The target is an Arm DNA-binding domain-containing protein from Pseudomonadota.

Target sequence: MLTNLALKALKPEPKPYKKSDGGGLFILVEANGSKLWRFTYRHKGKQKLLSGGRFPQVSLVEARAWREMMKHQLALGLDPSEERRKEAEATSVGEGSSFEDVAREWLEARMLS

Starting nanobody, numbered sequentially along the chain: QVQLQESGGGLVQAGGSLRLSCAASGSSIIYRPMGWYRQAPGKEREFVATISPVGSTNYADSVKGRFTISRDNAKNTVYLQMNSLKPEDTAVYYCAVGGLNPGSSRGEYAYWGQGTQVTVSS

A model of the two together, with the target as the first chain:
Amino acid sequence: MLTNLALKALKPEPKPYKKSDGGGLFILVEANGSKLWRFTYRHKGKQKLLSGGRFPQVSLVEARAWREMMKHQLALGLDPSEERRKEAEATSVGEGSSFEDVAREWLEARMLS
Amino acid sequence: QVQLQESGGGLVQAGGSLRLSCAASGSSIIYRPMGWYRQAPGKEREFVATISPVGSTNYADSVKGRFTISRDNAKNTVYLQMNSLKPEDTAVYYCAVGGLNPGSSRGEYAYWGQGTQVTVSS
């Protein structure tokens, strides 16, 4: 089980390494010092891996909530990687839209009606 | 794929209370962060409150101690209980739902509601 203190103390090494938080969630420490969240799981017999952003921008609490969300999707028979791809395509939020951009566009649409 | 419908707004006297609801349909909001934002006439939209998938909450300083965000995952609904209302709370209140990426509540909301008007008279 990781702690915020342990995460902050992780140092880069010449070869990337990982530290598990259980349930398929781990932090990947790259040689350049980046600390990257990862989730590994099996779906229909295939091993899969998802990226979950960087520590500390994505906190330990947020990464654990993300793990639980994906475990819930798996319990429903859904593939978390496919669900994320479908949502990103449908919303465009992850492709350059910021909160401010989306909020501005939404406001303009309401004002025109 | 998620549709959000706010309700519970209206006219209330200063010192009064209102409870806003945001019902989600099309997909479950379980494990998604949720938020409330507001926009007064002539002002920019401002943050009010967020609730994480595990129930951790955060509030704007202007509403701390008066507003409470909560969620009912069984009803696919998020709430904003607003107590001790002030004329300065007058605004259109919007709910928002985070996407499937972790940390999305930090300004990458995937879905927004249409808003509900709250008017606080002095």

All structures and effects described here were computed, with each design judged at its predicted interface, and none was measured.

## Design 1: Y31W and N101G

It would seem that Y31W and N101G together left predicted affinity lower. The binder's Y31 had packed against the target's E68, M69 and H72, while N101 hydrogen-bonded to the target's R84. The mutant could not be placed reliably, and either the larger ring or the missing amide could have been responsible.

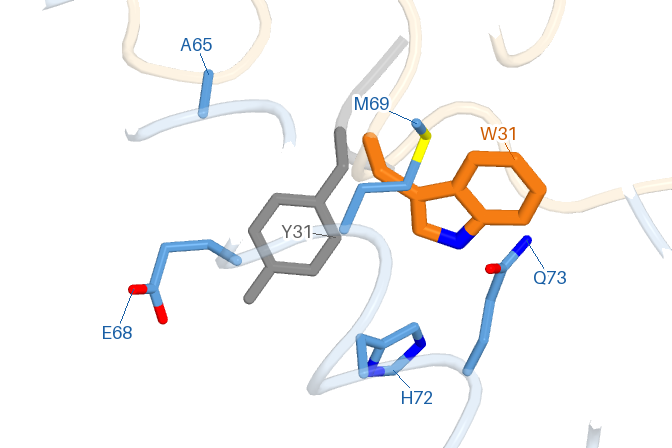
Y31W is overlaid on the earlier pose near target E68, M69 and H72, with the old side chain gray, the new one orange and target residues blue. Here and below, any dashes link polar atoms that lie close in one sampled model; the description keeps to bonds found in a majority of the models.

## Design 2: I30V and G103F

Probably, I30V with G103F left the binder holding the target less tightly in the model. I30 had made no lasting contact, and G103 only grazed the target's E62. No dependable pose emerged. Replacing glycine adds bulk and restricts the backbone, which may have disturbed CDR3, but neither mutation was isolated here.

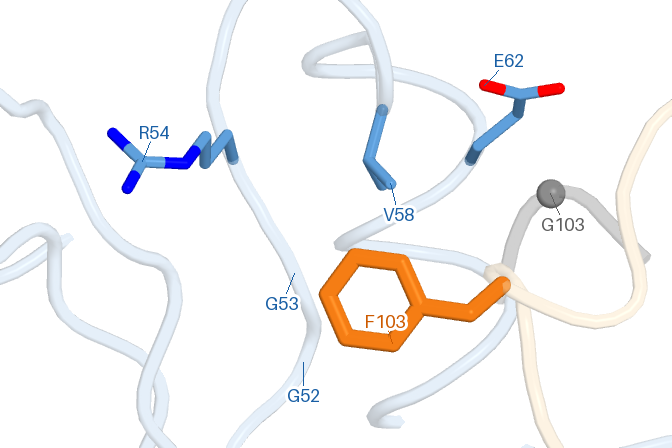
G103F is overlaid on the earlier pose near target G52, V58 and E62.

## Design 3: R32I

It seems that R32I, when placed in the current lead, was unfavorable to predicted binding. R32, in CDR1, had formed a salt bridge with the target's E87. Isoleucine has no charge to offer a carboxylate, and the lack of a credible pose suggested that this pairing helped anchor the binder.

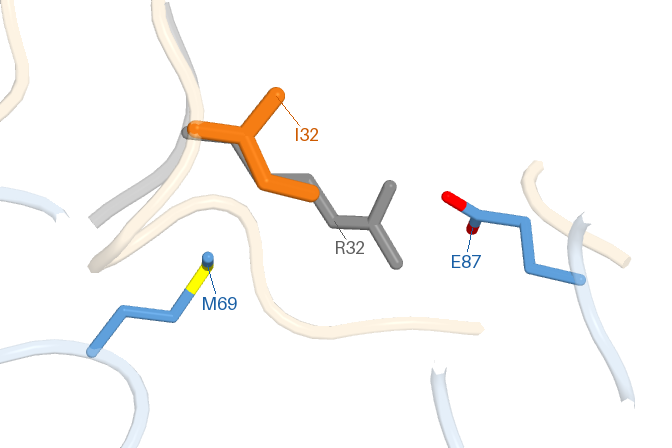
R32I is overlaid on the earlier pose beside target M69 and E87.

## Design 4: R106Y

With R106Y, the binder likely ranked alongside the current lead in predicted binding. The arginine had hydrogen-bonded to the backbone of the target's Q57 and formed a salt bridge with E62, which tyrosine merely brushed. The binder also moved, taking its P102 off the target's V58. These losses did not account for the even outcome, though they implied that the arginine was dispensable. The lead was unchanged.

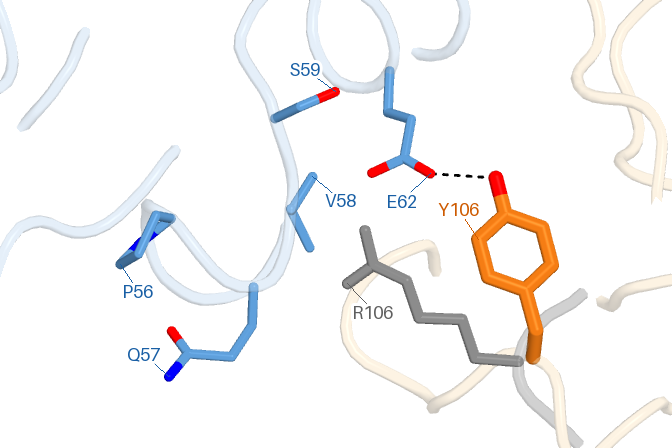
R106Y is shown near target Q57, V58 and E62.

## Design 5: V54I and G103F

It would seem that V54I with G103F lowered the computed affinity. V54, in CDR2, had lightly touched the target's V61 and A65, and G103 had skimmed E62. Again the pose was uncertain. Suspicion fell on G103F, which this design shared with design 2, although it was never tested alone.

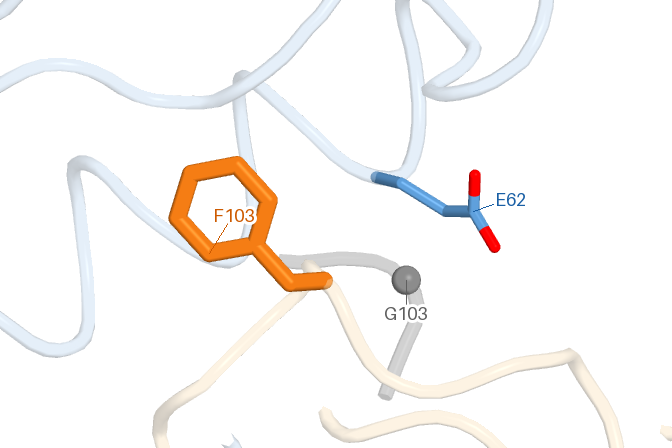
G103F is overlaid on the earlier pose next to target E62.

## Design 6: L100R and E108D

Probably, L100R and E108D left the modelled binder gripping the target less tightly. L100, in CDR3, had packed against the target's M69, E83 and E87, with a backbone hydrogen bond to E87, whereas E108 scarcely reached the target's V93. The mutant had no trustworthy pose. Despite the nearby glutamates, arginine may have suited a site built on nonpolar packing poorly, though E108D could have contributed.

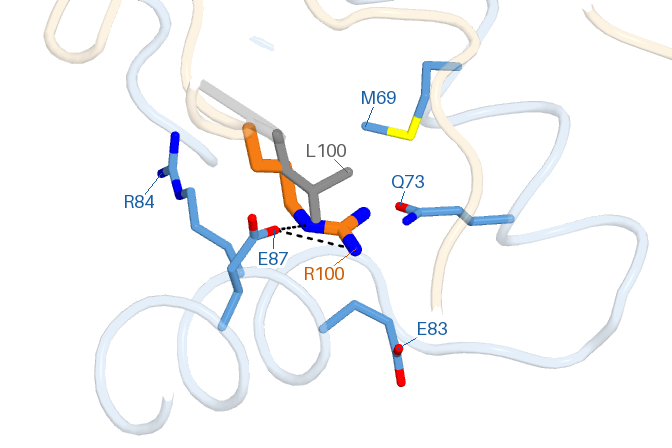
L100R is shown among target M69, E83, R84 and E87.

## Design 7: P102S

It seems that P102S was unfavorable to the current lead's predicted binding. The proline had rested against the target's G52, V58 and W66, and with serine no convincing pose was found. Proline supplies a compact nonpolar ring and a constrained backbone, and both plausibly mattered here.

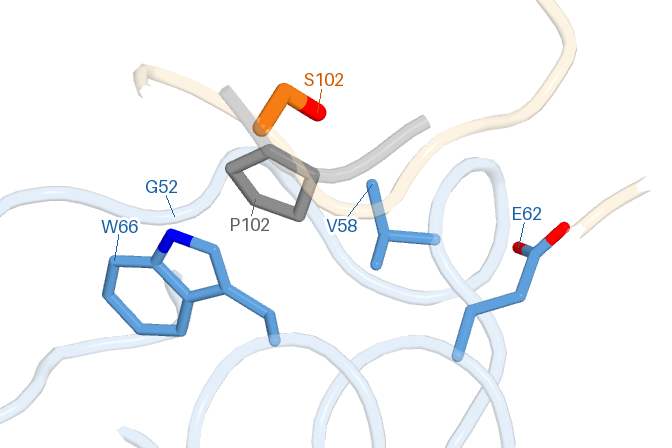
P102S is shown near target G52, V58 and W66.

## Design 8: T50N and A110V

With T50N and A110V, the binder likely ranked far above the current lead in predicted binding. Position 50, in CDR2, had no stable target contact before or after. In CDR3, A110 had only skirted the target's E87, T91 and V93, but the larger valine packed against T91. The binder resettled, and its L100 gained packing with the target's M70 and R84. Better filling by valine was a plausible cause, but an indirect effect of N50 could not be excluded. Both mutations were carried forward.

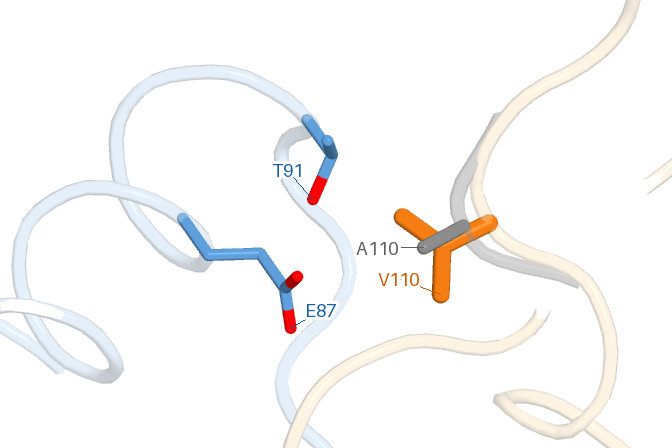
A110V is shown beside target E87 and T91, with the old binder overlaid on the new pose.

## Design 9: P53F

It would seem that P53F left expected affinity lower. The CDR2 proline had packed on the target's A65, whereas phenylalanine lay against E68. In the altered pose, the binder's R106 gained a salt bridge to the target's E62, but L100 lost its packing on R84. The large ring may have unseated the binder from a close fit against the helix.

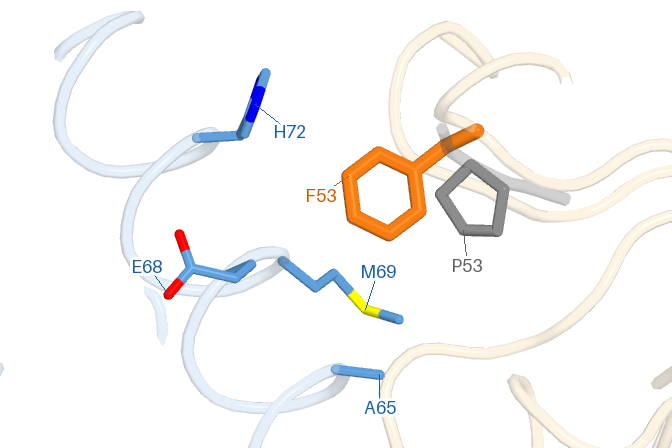
P53F is shown near target A65 and E68, with the old binder overlaid on the new pose.

## Design 10: S28T and L100N

Probably, S28T with L100N weakened the binder's predicted hold. Serine and threonine alike only grazed the target's H72. Asparagine kept leucine's backbone hydrogen bonds to the target's W66 and E87 and added bonds to Q73 and the E83 backbone, but gave up packing on M69, M70, E83 and R84. The pose changed, bringing the binder's R32 onto the target's M69 and S105 onto E62. The new bonds apparently could not repay the lost packing, although S28T was not separately assessed.

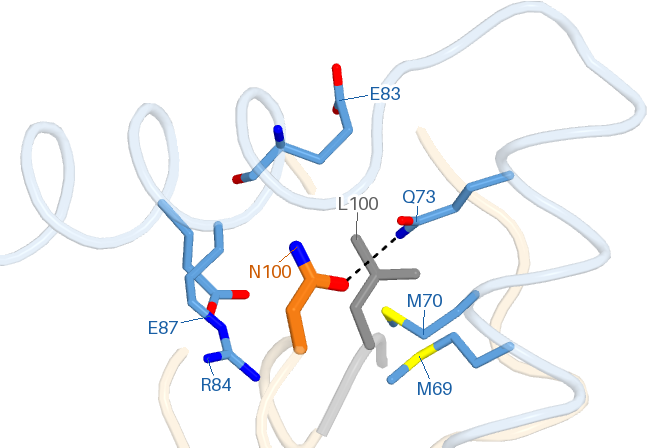
L100N is shown among target M69, M70, Q73, E83, R84 and E87.

## Design 11: G107T

It seems that G107T, when placed in the current lead, was detrimental to computed binding. Neither residue touched the target consistently, yet the binder shifted and its L100 lost contact with the target's M70. Glycine may have permitted a CDR3 shape that the branched threonine resisted.

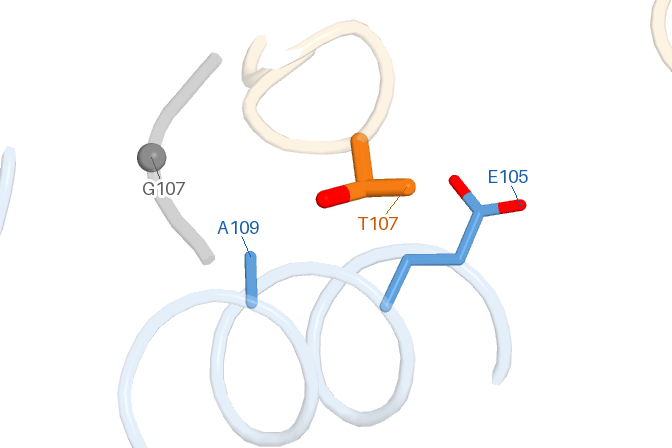
G107T is shown with target E105 and A109, with the old binder overlaid on the new pose.

## Design 12: I30V

With I30V, the binder likely ranked above the current lead in predicted affinity. By this stage I30 packed against the target's H72, and valine kept that contact. The binder adjusted, and its S28 gained a hydrogen bond to H72, perhaps because the shorter side chain allowed a closer approach. I30V was retained. Its result here cast further suspicion on G103F in design 2, though the background differed.

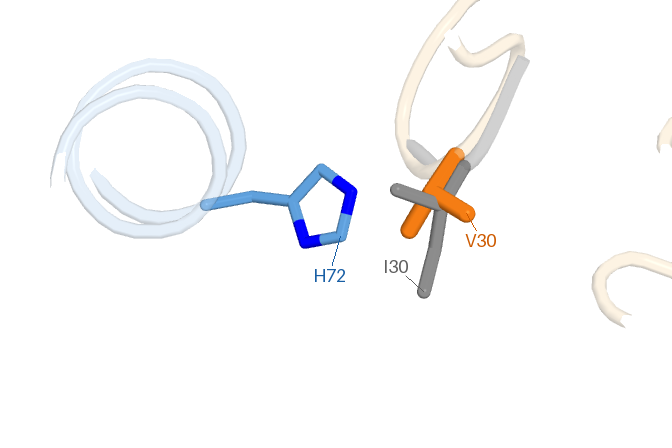
I30V is shown against target H72.

## Design 13: V54L

It would seem that V54L left modelled affinity higher. Valine had made only glancing contact with the target's V61 and A65, while leucine packed against A65 in an adjusted pose. Its longer nonpolar side chain probably closed a gap over the small alanine. This design became the current lead.

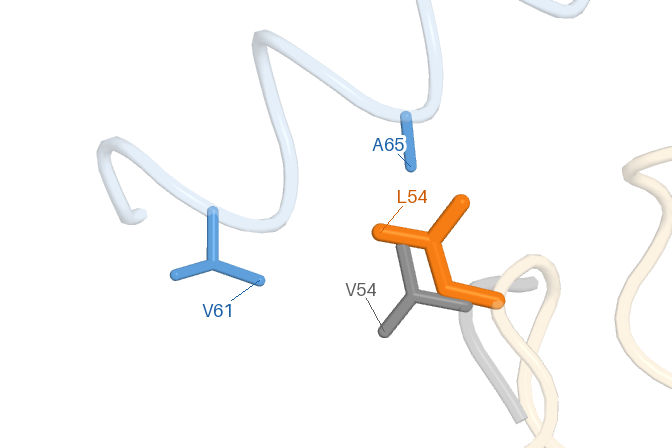
V54L is shown near target V61 and A65.

## Design 14: L100I

Probably, L100I left the binder binding far less tightly in the prediction. Leucine now packed against the target's M69, M70, Q73, E83, R84 and E87. Isoleucine lost M70 and Q73, along with the backbone hydrogen bonds to W66 and E87. As the binder moved, its S28 and Y111 lost their hydrogen bonds to the target's H72 and E87, and P53 left A65. The two residues are isomers, so the site appeared to select for shape, with branching next to the backbone fitting badly.

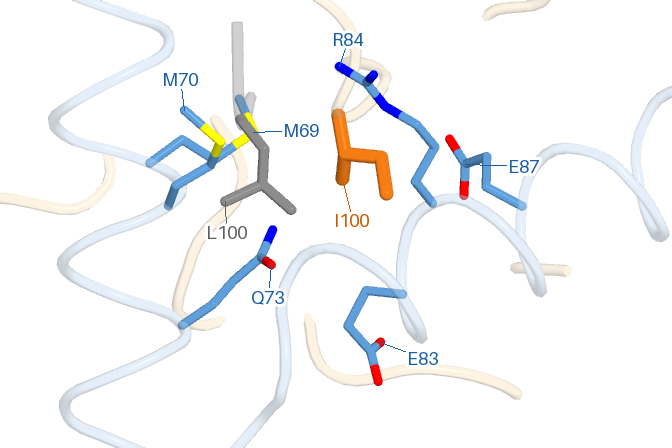
L100I is shown among target M69, M70, Q73, E83, R84 and E87.

## Design 15: L100Q and Y111V

It seems that L100Q and Y111V together worked against predicted binding. Glutamine hydrogen-bonded to the target's Q73, E87 and the E83 backbone, but lacked leucine's packing on M70, Q73 and R84. The binder's Y111 had hydrogen-bonded to the target's E87 and packed on E87 and T91, whereas valine hardly reached T91. The shifted pose added packing between the binder's R32 and the target's M69. Either mutation could have caused the decline.

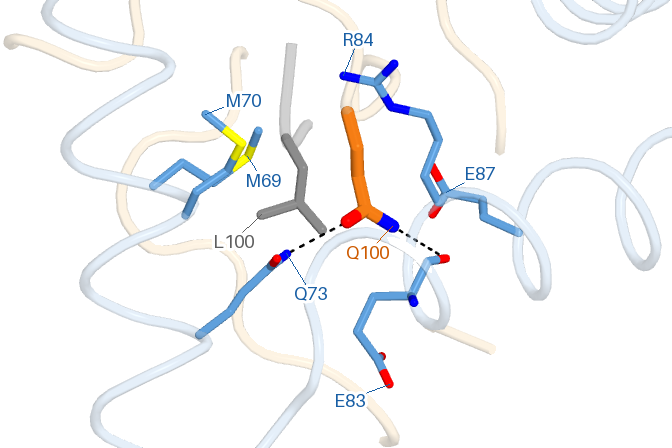
L100Q is shown among target M69, M70, Q73, E83, R84 and E87.

## Design 16: P53Y and Y111H

With P53Y and Y111H, the binder likely fell far below the current lead in computed affinity. Tyrosine at 53 kept proline's contact with the target's A65 and added E62. Histidine at 111 still packed on the target's E87, but lost the hydrogen bond to it and the contact with T91. The pose moved, drawing the binder's L100 away from the target's M70 and Q73. Bulk at 53 and shorter reach at 111 may both have contributed.

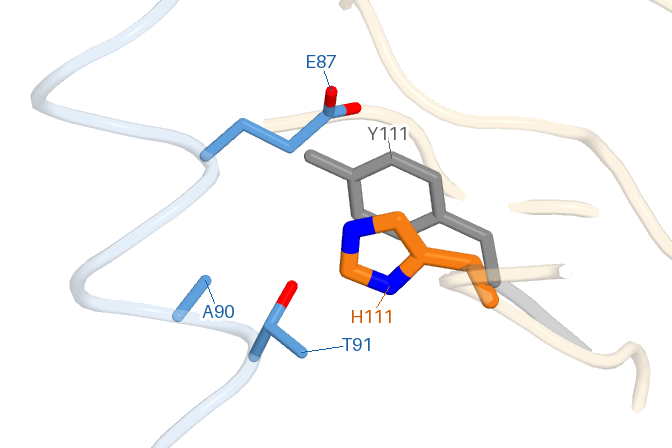
Y111H is shown near target E87, A90 and T91, with the old binder overlaid on the new pose.

## Design 17: P102F

It would seem that P102F left predicted affinity much lower. Proline had fitted against the target's G52, V58 and W66, and the phenylalanine mutant could not be positioned with confidence. Since serine had also fared poorly, the site probably depended on proline's size and rigidity more than on hydrophobicity alone.

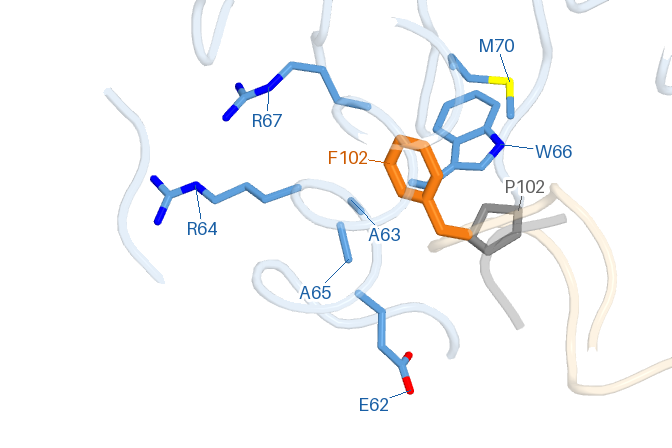
P102F is overlaid on the earlier pose near target E62, A65, W66 and M70.

## Design 18: V30L and L100Y

Probably, V30L with L100Y left the modelled complex much weaker. V30 had packed on the target's H72, and L100 had nestled between the target helices bearing M69 and E87. No reliable pose remained. Both mutations added bulk, and tyrosine may have overfilled the leucine site, but their effects could not be separated.

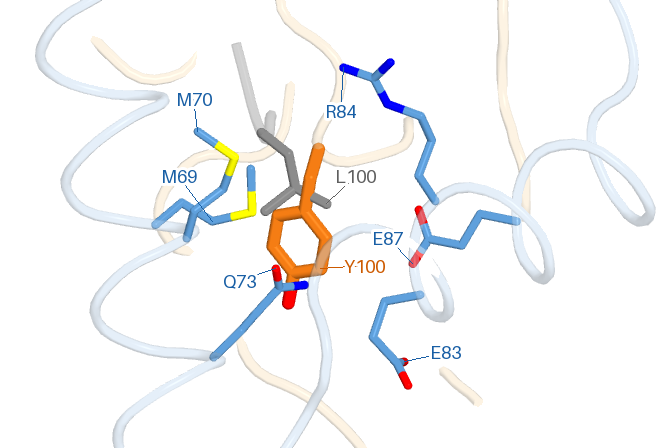
L100Y is shown among target M69, M70, Q73, E83, R84 and E87.

## Design 19: R32Y

It seems that R32Y, when placed in the current lead, was strongly unfavorable to predicted binding. Arginine's salt bridge to the target's E87 was no longer possible, and the pose became uncertain. Neither isoleucine nor tyrosine had stood in for arginine, which pointed to a need for its positive charge and reach.

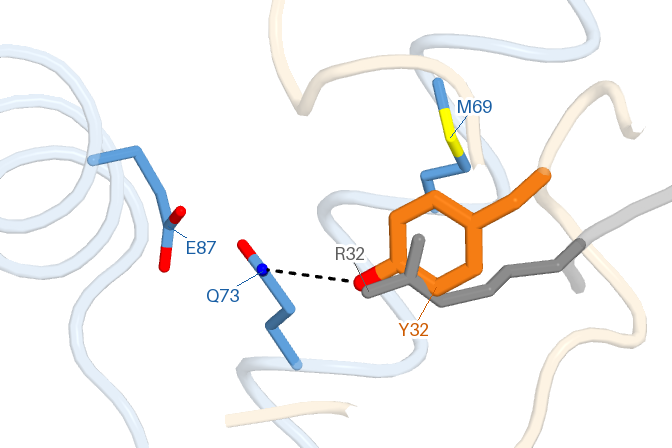
R32Y is overlaid on the earlier pose near target M69, Q73 and E87.

## What the predictions favored

The best overall was design 13, which carried I30V, T50N, V54L and A110V. It had a confidently modelled interface and ranked far above the starting nanobody in predicted binding.

Final sequence: QVQLQESGGGLVQAGGSLRLSCAASGSSIVYRPMGWYRQAPGKEREFVANISPLGSTNYADSVKGRFTISRDNAKNTVYLQMNSLKPEDTAVYYCAVGGLNPGSSRGEYVYWGQGTQVTVSS

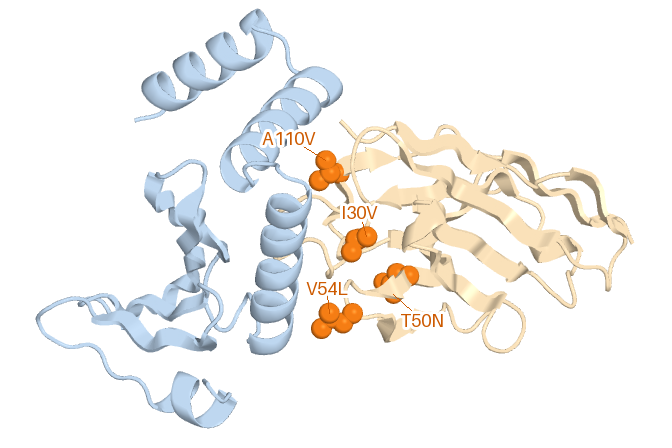
The whole final complex is shown with the target pale blue, the binder pale orange and the side chains that differ from the start as orange spheres.

The predictions favored a binder centered on leucine at 100, packed between the target's M69, M70 and Q73 on one helix and E83, R84 and E87 on the other. They also favored proline at 102 against the target's W66, arginine at 32 paired with its E87, and probably tyrosine at 111 against E87 and T91. The binder's Y31, on the target's E68, M69 and H72, and N101, bonded to R84, persisted but were only tested together. R106 proved replaceable by tyrosine in the starting design.

Around this core, the models preferred modest aliphatic side chains: valine at 30 against the target's H72, leucine at 54 beside P53 over its A65, and valine at 110, introduced with N50, against its T91. They argued against aromatic bulk at 53 and 102, uncharged residues at 32, and replacing the glycine at 107 or, less certainly, 103. No design that replaced L100 matched its lead in predicted binding, even when it offered new hydrogen bonds.